The target is BAF nuclear assembly factor 1 from Osteoglossocephalai.

Target sequence: MSSTSQKHKDFVAEPMGEKKVTALAGIGDALGKRLEDKGFDKAYVVLGQFLVLKKDEELFRDWLKDTCSANSKQQGDCYGCLREWCDSFL

Starting minibinder: GDDLVDELQEIFKEQKENDEVAEVLEEVFEDIKEEMRERNKENPKKAEAREETFLQILKFFKDVLENAKEDQPPLFRKAIKKLKRKRS

Here is the predicted structure of the unmutated complex.
């Protein structure tokens, strides 16, 4: 049994505003803390990084791995969440 | 609004020759402007919503450029090097 996560659905349903980085699909408390420690405390800051990388999937996944030790699934979930958000709101 | 755009363009002008982060952020800024211009012609009803999103992104760019002394710029710089190698 599989479904799109509730975090993913909630995130892409509206403009992200000032939501915390843990609102992103794939980013739980542990990854969120590591991102916050490096200055990525809001979801829009991660969006900015995503845009700096020109929405490139490989580069964004590598950046997430390097920055907060995200595994492959977490990388894919976060990328997909941001990509869909951008398609809807950007 | 317009004063954030103007402010960012002055920062880009001052920093881009000496800062890879500023150079890339200016490129992204211009890419988004061009894309928005094209989408606004295609569907003008969404222009206000796109502008609001654009301003959120510009606020982030300004924060990054103003906080260049923090650890964020080194992480952006490494990522930017990878982007430039891939696009070259």
């Amino acid at each position: 049994m599989s479904s799109t996560s509730q975090k993913h659905k909630d995130f892409v349903a509206e403009p992200m505003g000032e939501k915390k980085v843990t609102a992103l699909a794939g980013i739980g408390d542990a990854l969120g803390k590591r991102l916050e420690d490096k200055g990525f405390d809001k979801a829009y800051v991660v969006l900015g990084q995503f845009l700096v990388l020109k929405k490139d999937e490989e580069l964004f996944r590598d950046w997430l791995k390097d920055t907060c030790s995200a595994n492959s699934k977490q990388q894919g979930d976060c990328y997909g969440c941001l990509r869909e958000w951008c398609d809807s709101f950007l | 609004g317009d004063d954030l755009v103007d402010e960012l363009q002055e920062i880009f002008k001052e920093q881009k020759e000496n800062d890879e982060v500023a150079e890339v952020l200016e490129e992204v800024f211009e890419d988004i402007k061009e894309e928005m211009r094209e989408r606004n012609k295609e569907n003008p009803k969404k222009a206000e919503a796109r502008e609001e999103t654009f301003l959120q992104i510009l606020k982030f760019f300004k924060d990054v450029l103003e906080n260049a002394k923090e650890d964020q710029p080194p992480l952006f710089r490494k990522a930017i090097k990878k982007l430039k190698r891939k696009r070259s």

Every structure and outcome here is a model's prediction, not a laboratory measurement.

The first variant changed R to Y at binder position 50, in helix 3, and kept predicted affinity at the starting level. The arginine had only grazed target L90, and the tyrosine only grazed target S88 and F89. The starting design remained the incumbent.

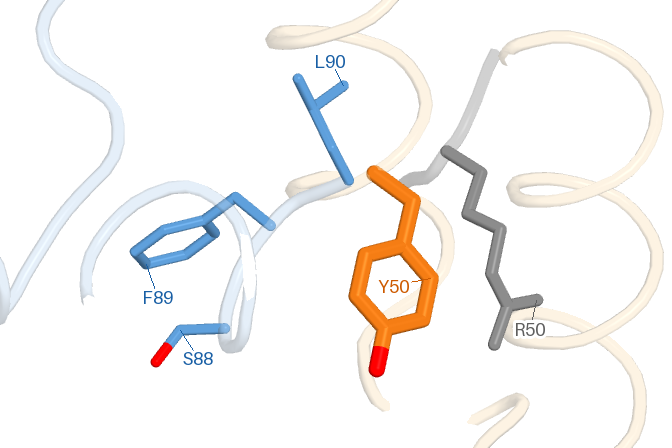
R to Y at position 50, with the old side chain gray, the new one orange, and target S88, F89 and L90 blue. The close-ups each come from a single predicted structure, whose polar contacts are dashed; some don't hold up in repeat predictions, and the text doesn't count them.

Following E to F at position 27, T to I at 53, I to Y at 57 and L to V at 75, the binder was predicted to bind far less tightly. Binder T53 had rested against target W85 and L90, and I57 against target L51 and L90. The variant could not be placed reliably, and no single change can be blamed.

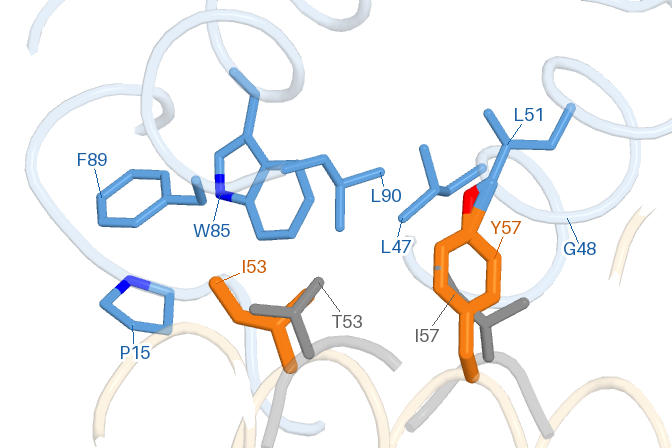
T to I at 53 and I to Y at 57, with target L51, W85 and L90.

Modelled binding after R to Y at position 39, in helix 2, moved neither up nor down. A hydrogen bond to the backbone of target L90 disappeared, but binder R50 picked one up there, perhaps compensating.

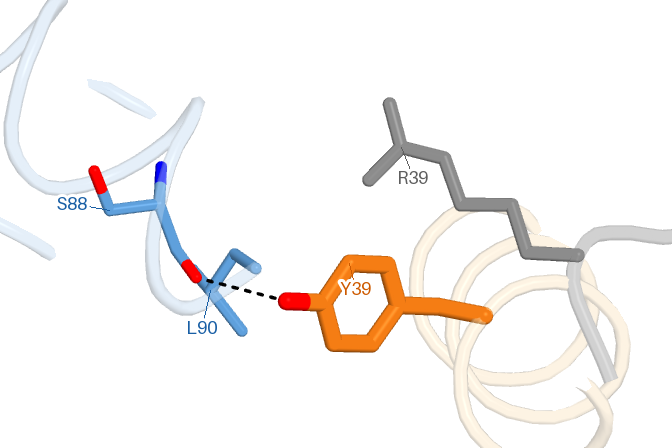
R to Y at 39, with target S88 and L90.

Combining R to Q at position 39, Q to H at 72, L to V at 83 and R to W at 87 left predicted affinity near the incumbent's. Tryptophan packed against target K54, replacing a close pairing of positive charges, while hydrogen bonds to the backbone of target G39 and L90 were lost. These effects may have cancelled.

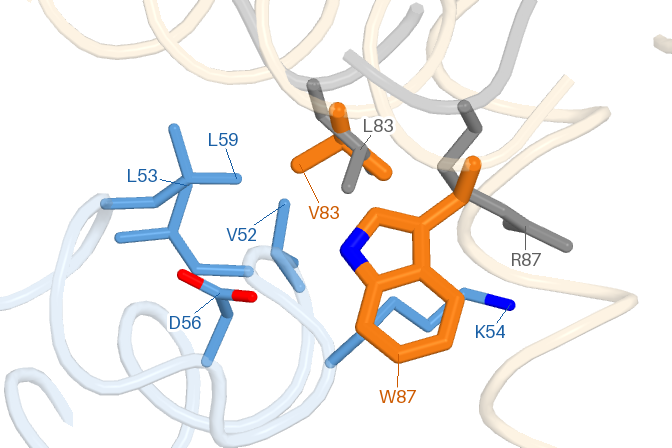
L to V at 83 and R to W at 87, with target L53, K54 and L59.

Following K to R at position 82, in helix 4, the binder was expected to bind about as tightly as the incumbent. Either positive side chain formed a salt bridge with target D66.

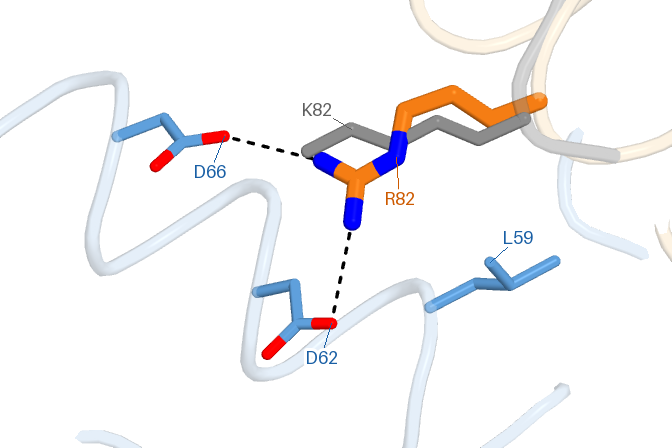
K to R at 82, with target L59, D62 and D66.

Computed binding after V to T at position 28, in helix 2, moved upward. Valine had packed against target L51 and K54. Threonine lay against target L51 and V52 and hydrogen-bonded to K54. It is close to valine in size but carries a hydroxyl, which probably suits this boundary between oily and charged surface. This variant became the incumbent.

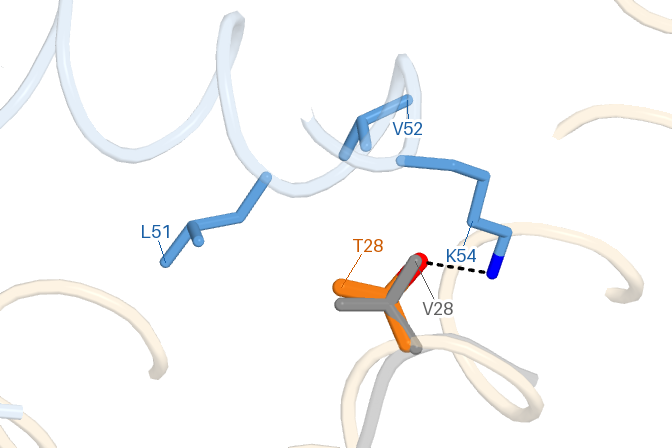
V to T at 28, with target L51, V52 and K54.

Together, R to K at position 50, I to V at 57, F to E at 60 and K to E at 86 sharply lowered predicted affinity, leaving no dependable bound structure. Binder F60 had covered target V45 and G48, and K86 had formed salt bridges with target D56 and E58. Glutamate plausibly suits neither a nonpolar patch nor an acidic one, though neither change was tested alone.

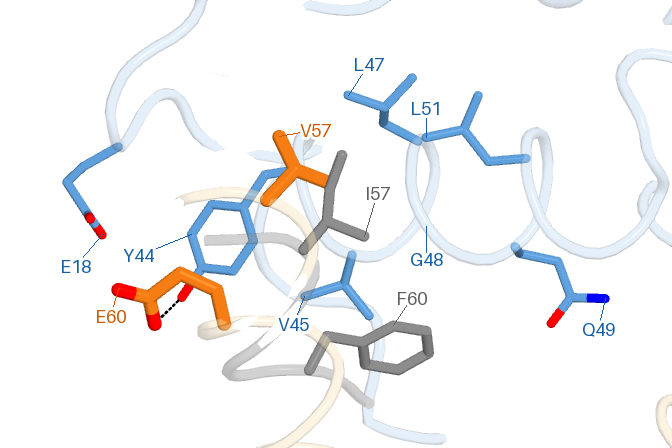
F to E at 60 and I to V at 57, with target V45, L47, G48 and L51.

Following K to H at position 46 and A to P at 68, both in loops, the binder was predicted to bind more tightly. Histidine traded lysine's hydrogen bond to the backbone of target S88 for packing against target F89. Position 68 made no lasting contact either way, although proline can stiffen a loop. Either change could have helped, and both were carried forward.

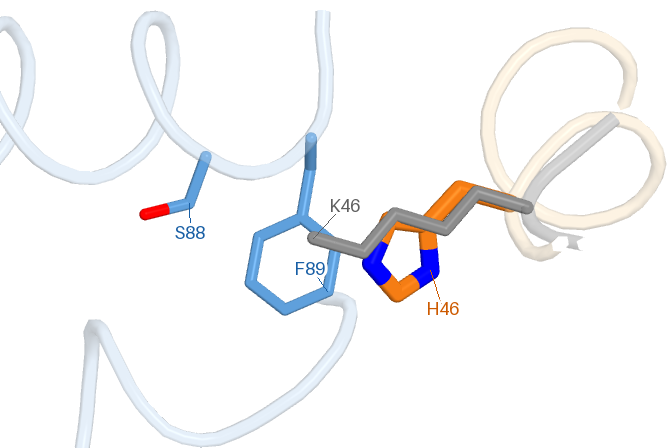
K to H at 46, with target S88 and F89.

Modelled binding after L to F at position 83, in helix 4, moved downward. Both side chains touched target L53, K54 and L59, but binder L75 lost its packing against target D66 and T67. The bulkier ring may have nudged the helix.

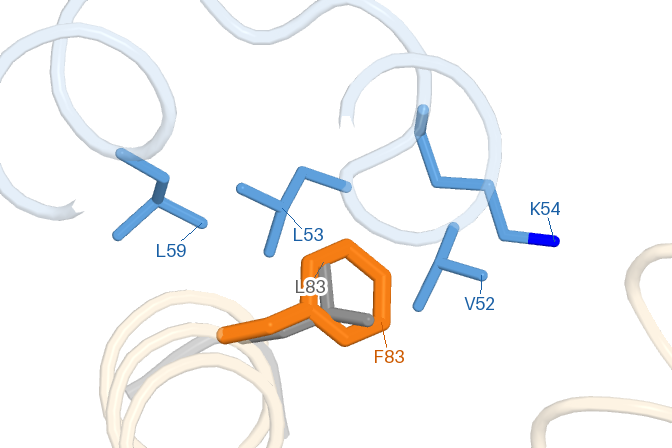
L to F at 83, with target L53, K54 and L59.

Against the incumbent, I to A at position 57 with K to H at 78 greatly lowered predicted affinity. Isoleucine had packed against target L47 and G48, whereas alanine merely brushed target L51. Histidine gave up lysine's salt bridge to target D66. Either loss, or both, could account for the drop.

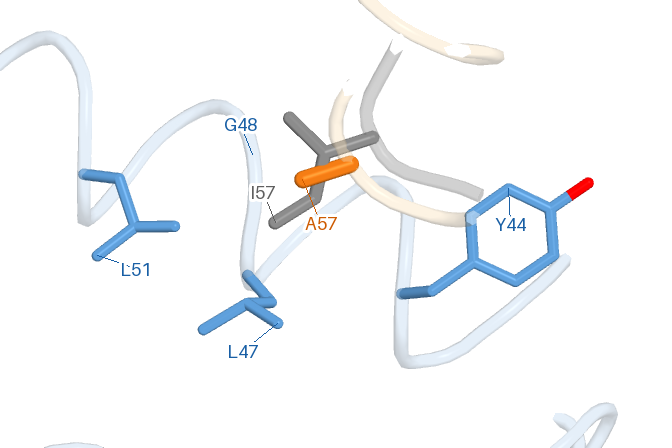
I to A at 57, with target L47, G48 and L51.

Following F to I at position 76, in helix 4, the binder was expected to bind far more tightly. Phenylalanine had leaned on the target's polar Q49, while isoleucine met the ring of target F40. The smaller, branched side chain presumably fitted this hydrophobic spot better. The variant took over as incumbent.

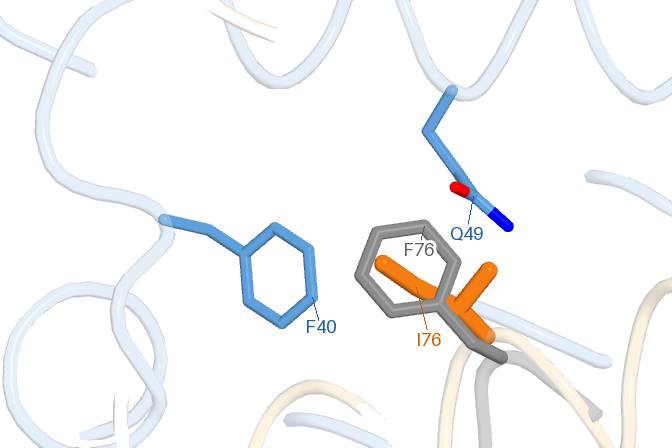
F to I at 76, with target F40 and Q49.

Computed binding after I to E at position 76 moved steeply downward. Glutamate found no stable partner, the packing against target F40 vanished, and binder K69 and D71 lost touch with target G39 and K38. That suggests a charge is poorly tolerated here.

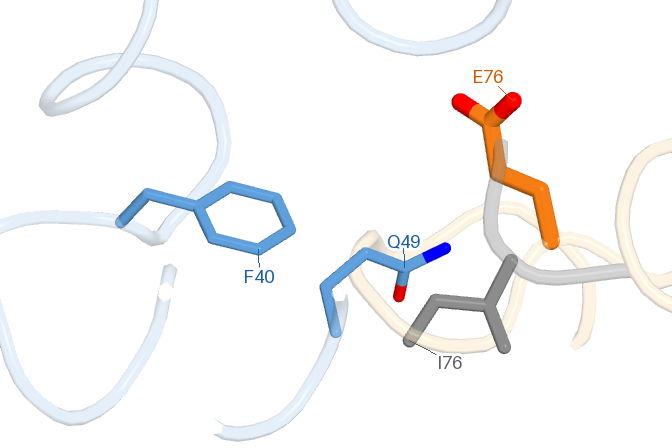
I to E at 76, with target F40 and Q49.

On its own, I to V at position 57, in helix 3, kept predicted affinity at baseline. One carbon shorter, valine no longer reached target L51 but still packed against target L47 and G48, which was apparently enough. The incumbent kept its isoleucine.

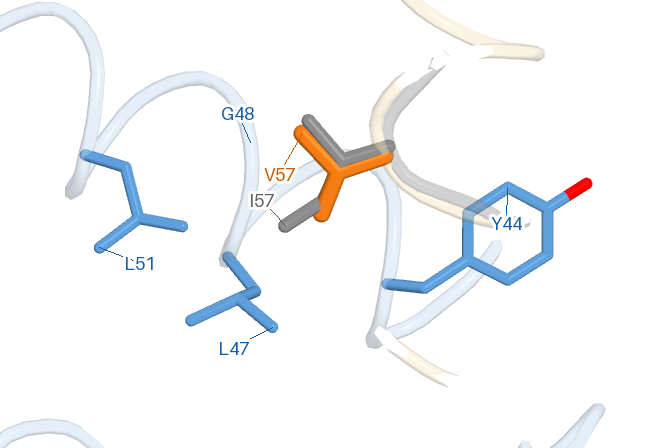
I to V at 57, with target L47, G48 and L51.

Following V to I at position 21 and E to N at 35, both in helix 2, the binder was predicted to bind much less tightly. Position 35 exchanged a salt bridge with target K55 for a hydrogen bond to the backbone of target L90. The binder also shifted, breaking the salt bridge from its D31 to target K54. Neither residue at 21 consistently touched the target, so any effect there was probably indirect.

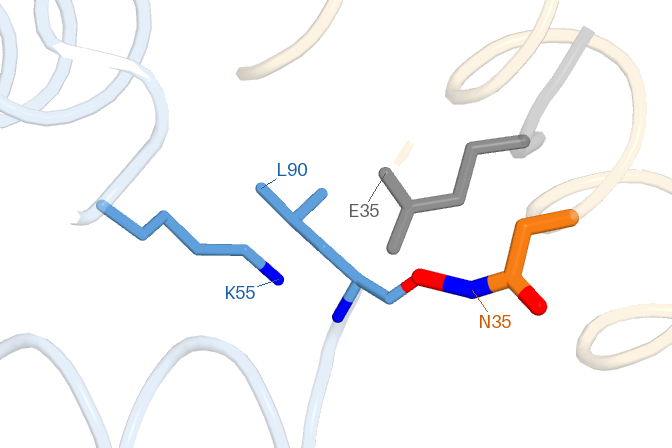
E to N at 35, with target K55 and L90.

Modelled binding after R to Q at position 87, in helix 4, stayed about level. Glutamine removed a positive charge beside target K54 but hardly touched that lysine, so the repulsion seems to have cost little.

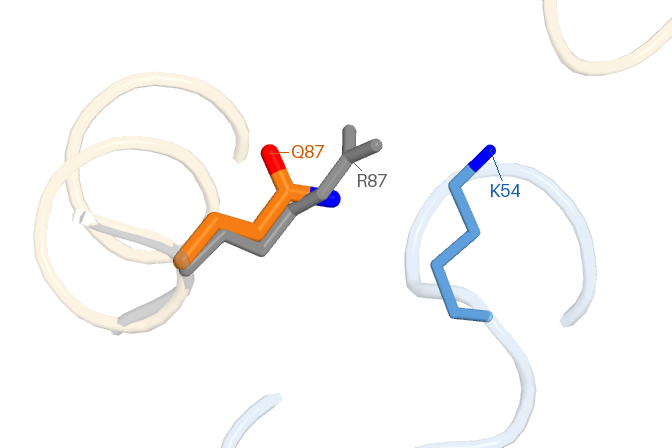
R to Q at 87, with target K54.

Combining L to M at position 25, E to N at 35, Q to L at 56 and I to V at 57 raised predicted affinity, giving a new incumbent. Binder Q56 had packed against target Y44 and hydrogen-bonded to the backbone of target G17. Leucine lost that bond but lay across target G17, E18 and Y44. Position 25 still only skimmed target V52, and binder V57 kept its hold on target L47 and G48.

The broader packing at 56 may have helped, but no variant isolated it. Binder N35 again swapped target K55 for the backbone of L90, so that exchange need not be harmful, and the earlier drop may have depended on isoleucine at 21.

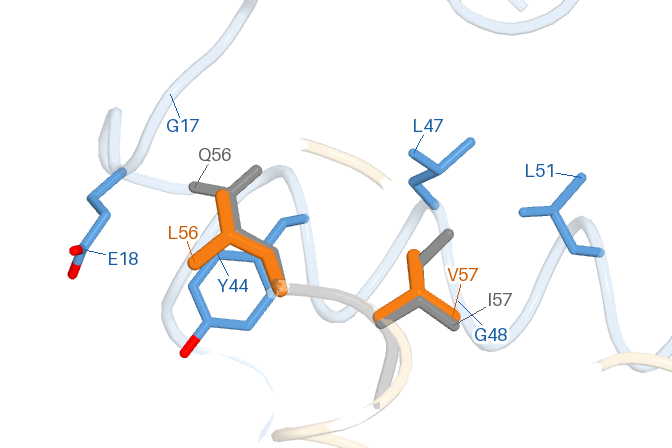
Q to L at 56 and I to V at 57, with target G17, E18, Y44, L47 and G48.

That variant was the best overall, with a confidently modelled interface and far better predicted binding than the start. Its new residues were M25, T28, N35, H46, L56, V57, P68 and I76.

Final sequence: GDDLVDELQEIFKEQKENDEVAEVMEETFEDIKENMRERNKENPKHAEAREETFLLVLKFFKDVLENPKEDQPPLIRKAIKKLKRKRS

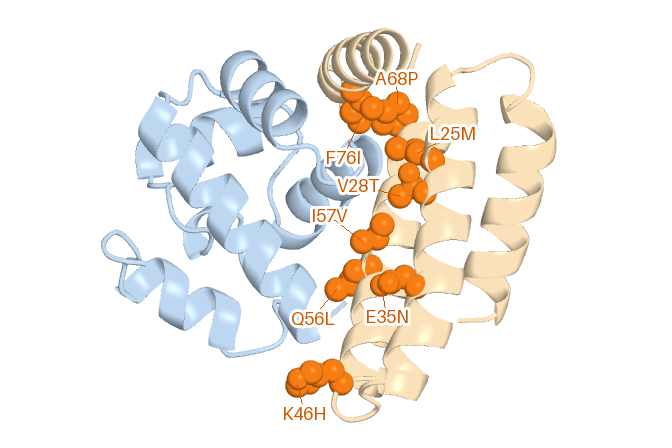
The final complex, with the target pale blue, the binder pale orange and the changed side chains as orange spheres.

Against this target, the predictions favor a hydrophobic center with carefully sized side chains. The clearest preference is isoleucine at binder position 76, against target F40. Position 57 accepts isoleucine or valine over target L47 and G48, and position 83 prefers leucine beside target K54 and L59. The best design also sets L56 and F60 against target Y44, T53 against target W85 and L90, and H46 against target F89, though their separate contributions are untested.

Around that center, the predictions favor matching polar groups, notably threonine at 28 for target K54. The best design also keeps acidic residues at 27 and 31 facing that lysine, and positive residues at 78, 82 and 86 facing target D56, E58, D62 and D66. Positions 39, 50 and 87 tolerated the single changes tried. The predictions argue against a negative charge at 76 and phenylalanine at 76 or 83. Less certainly, because these came in combinations, they also disfavor alanine or tyrosine at 57, glutamate at 60 or 86, and isoleucine at 21.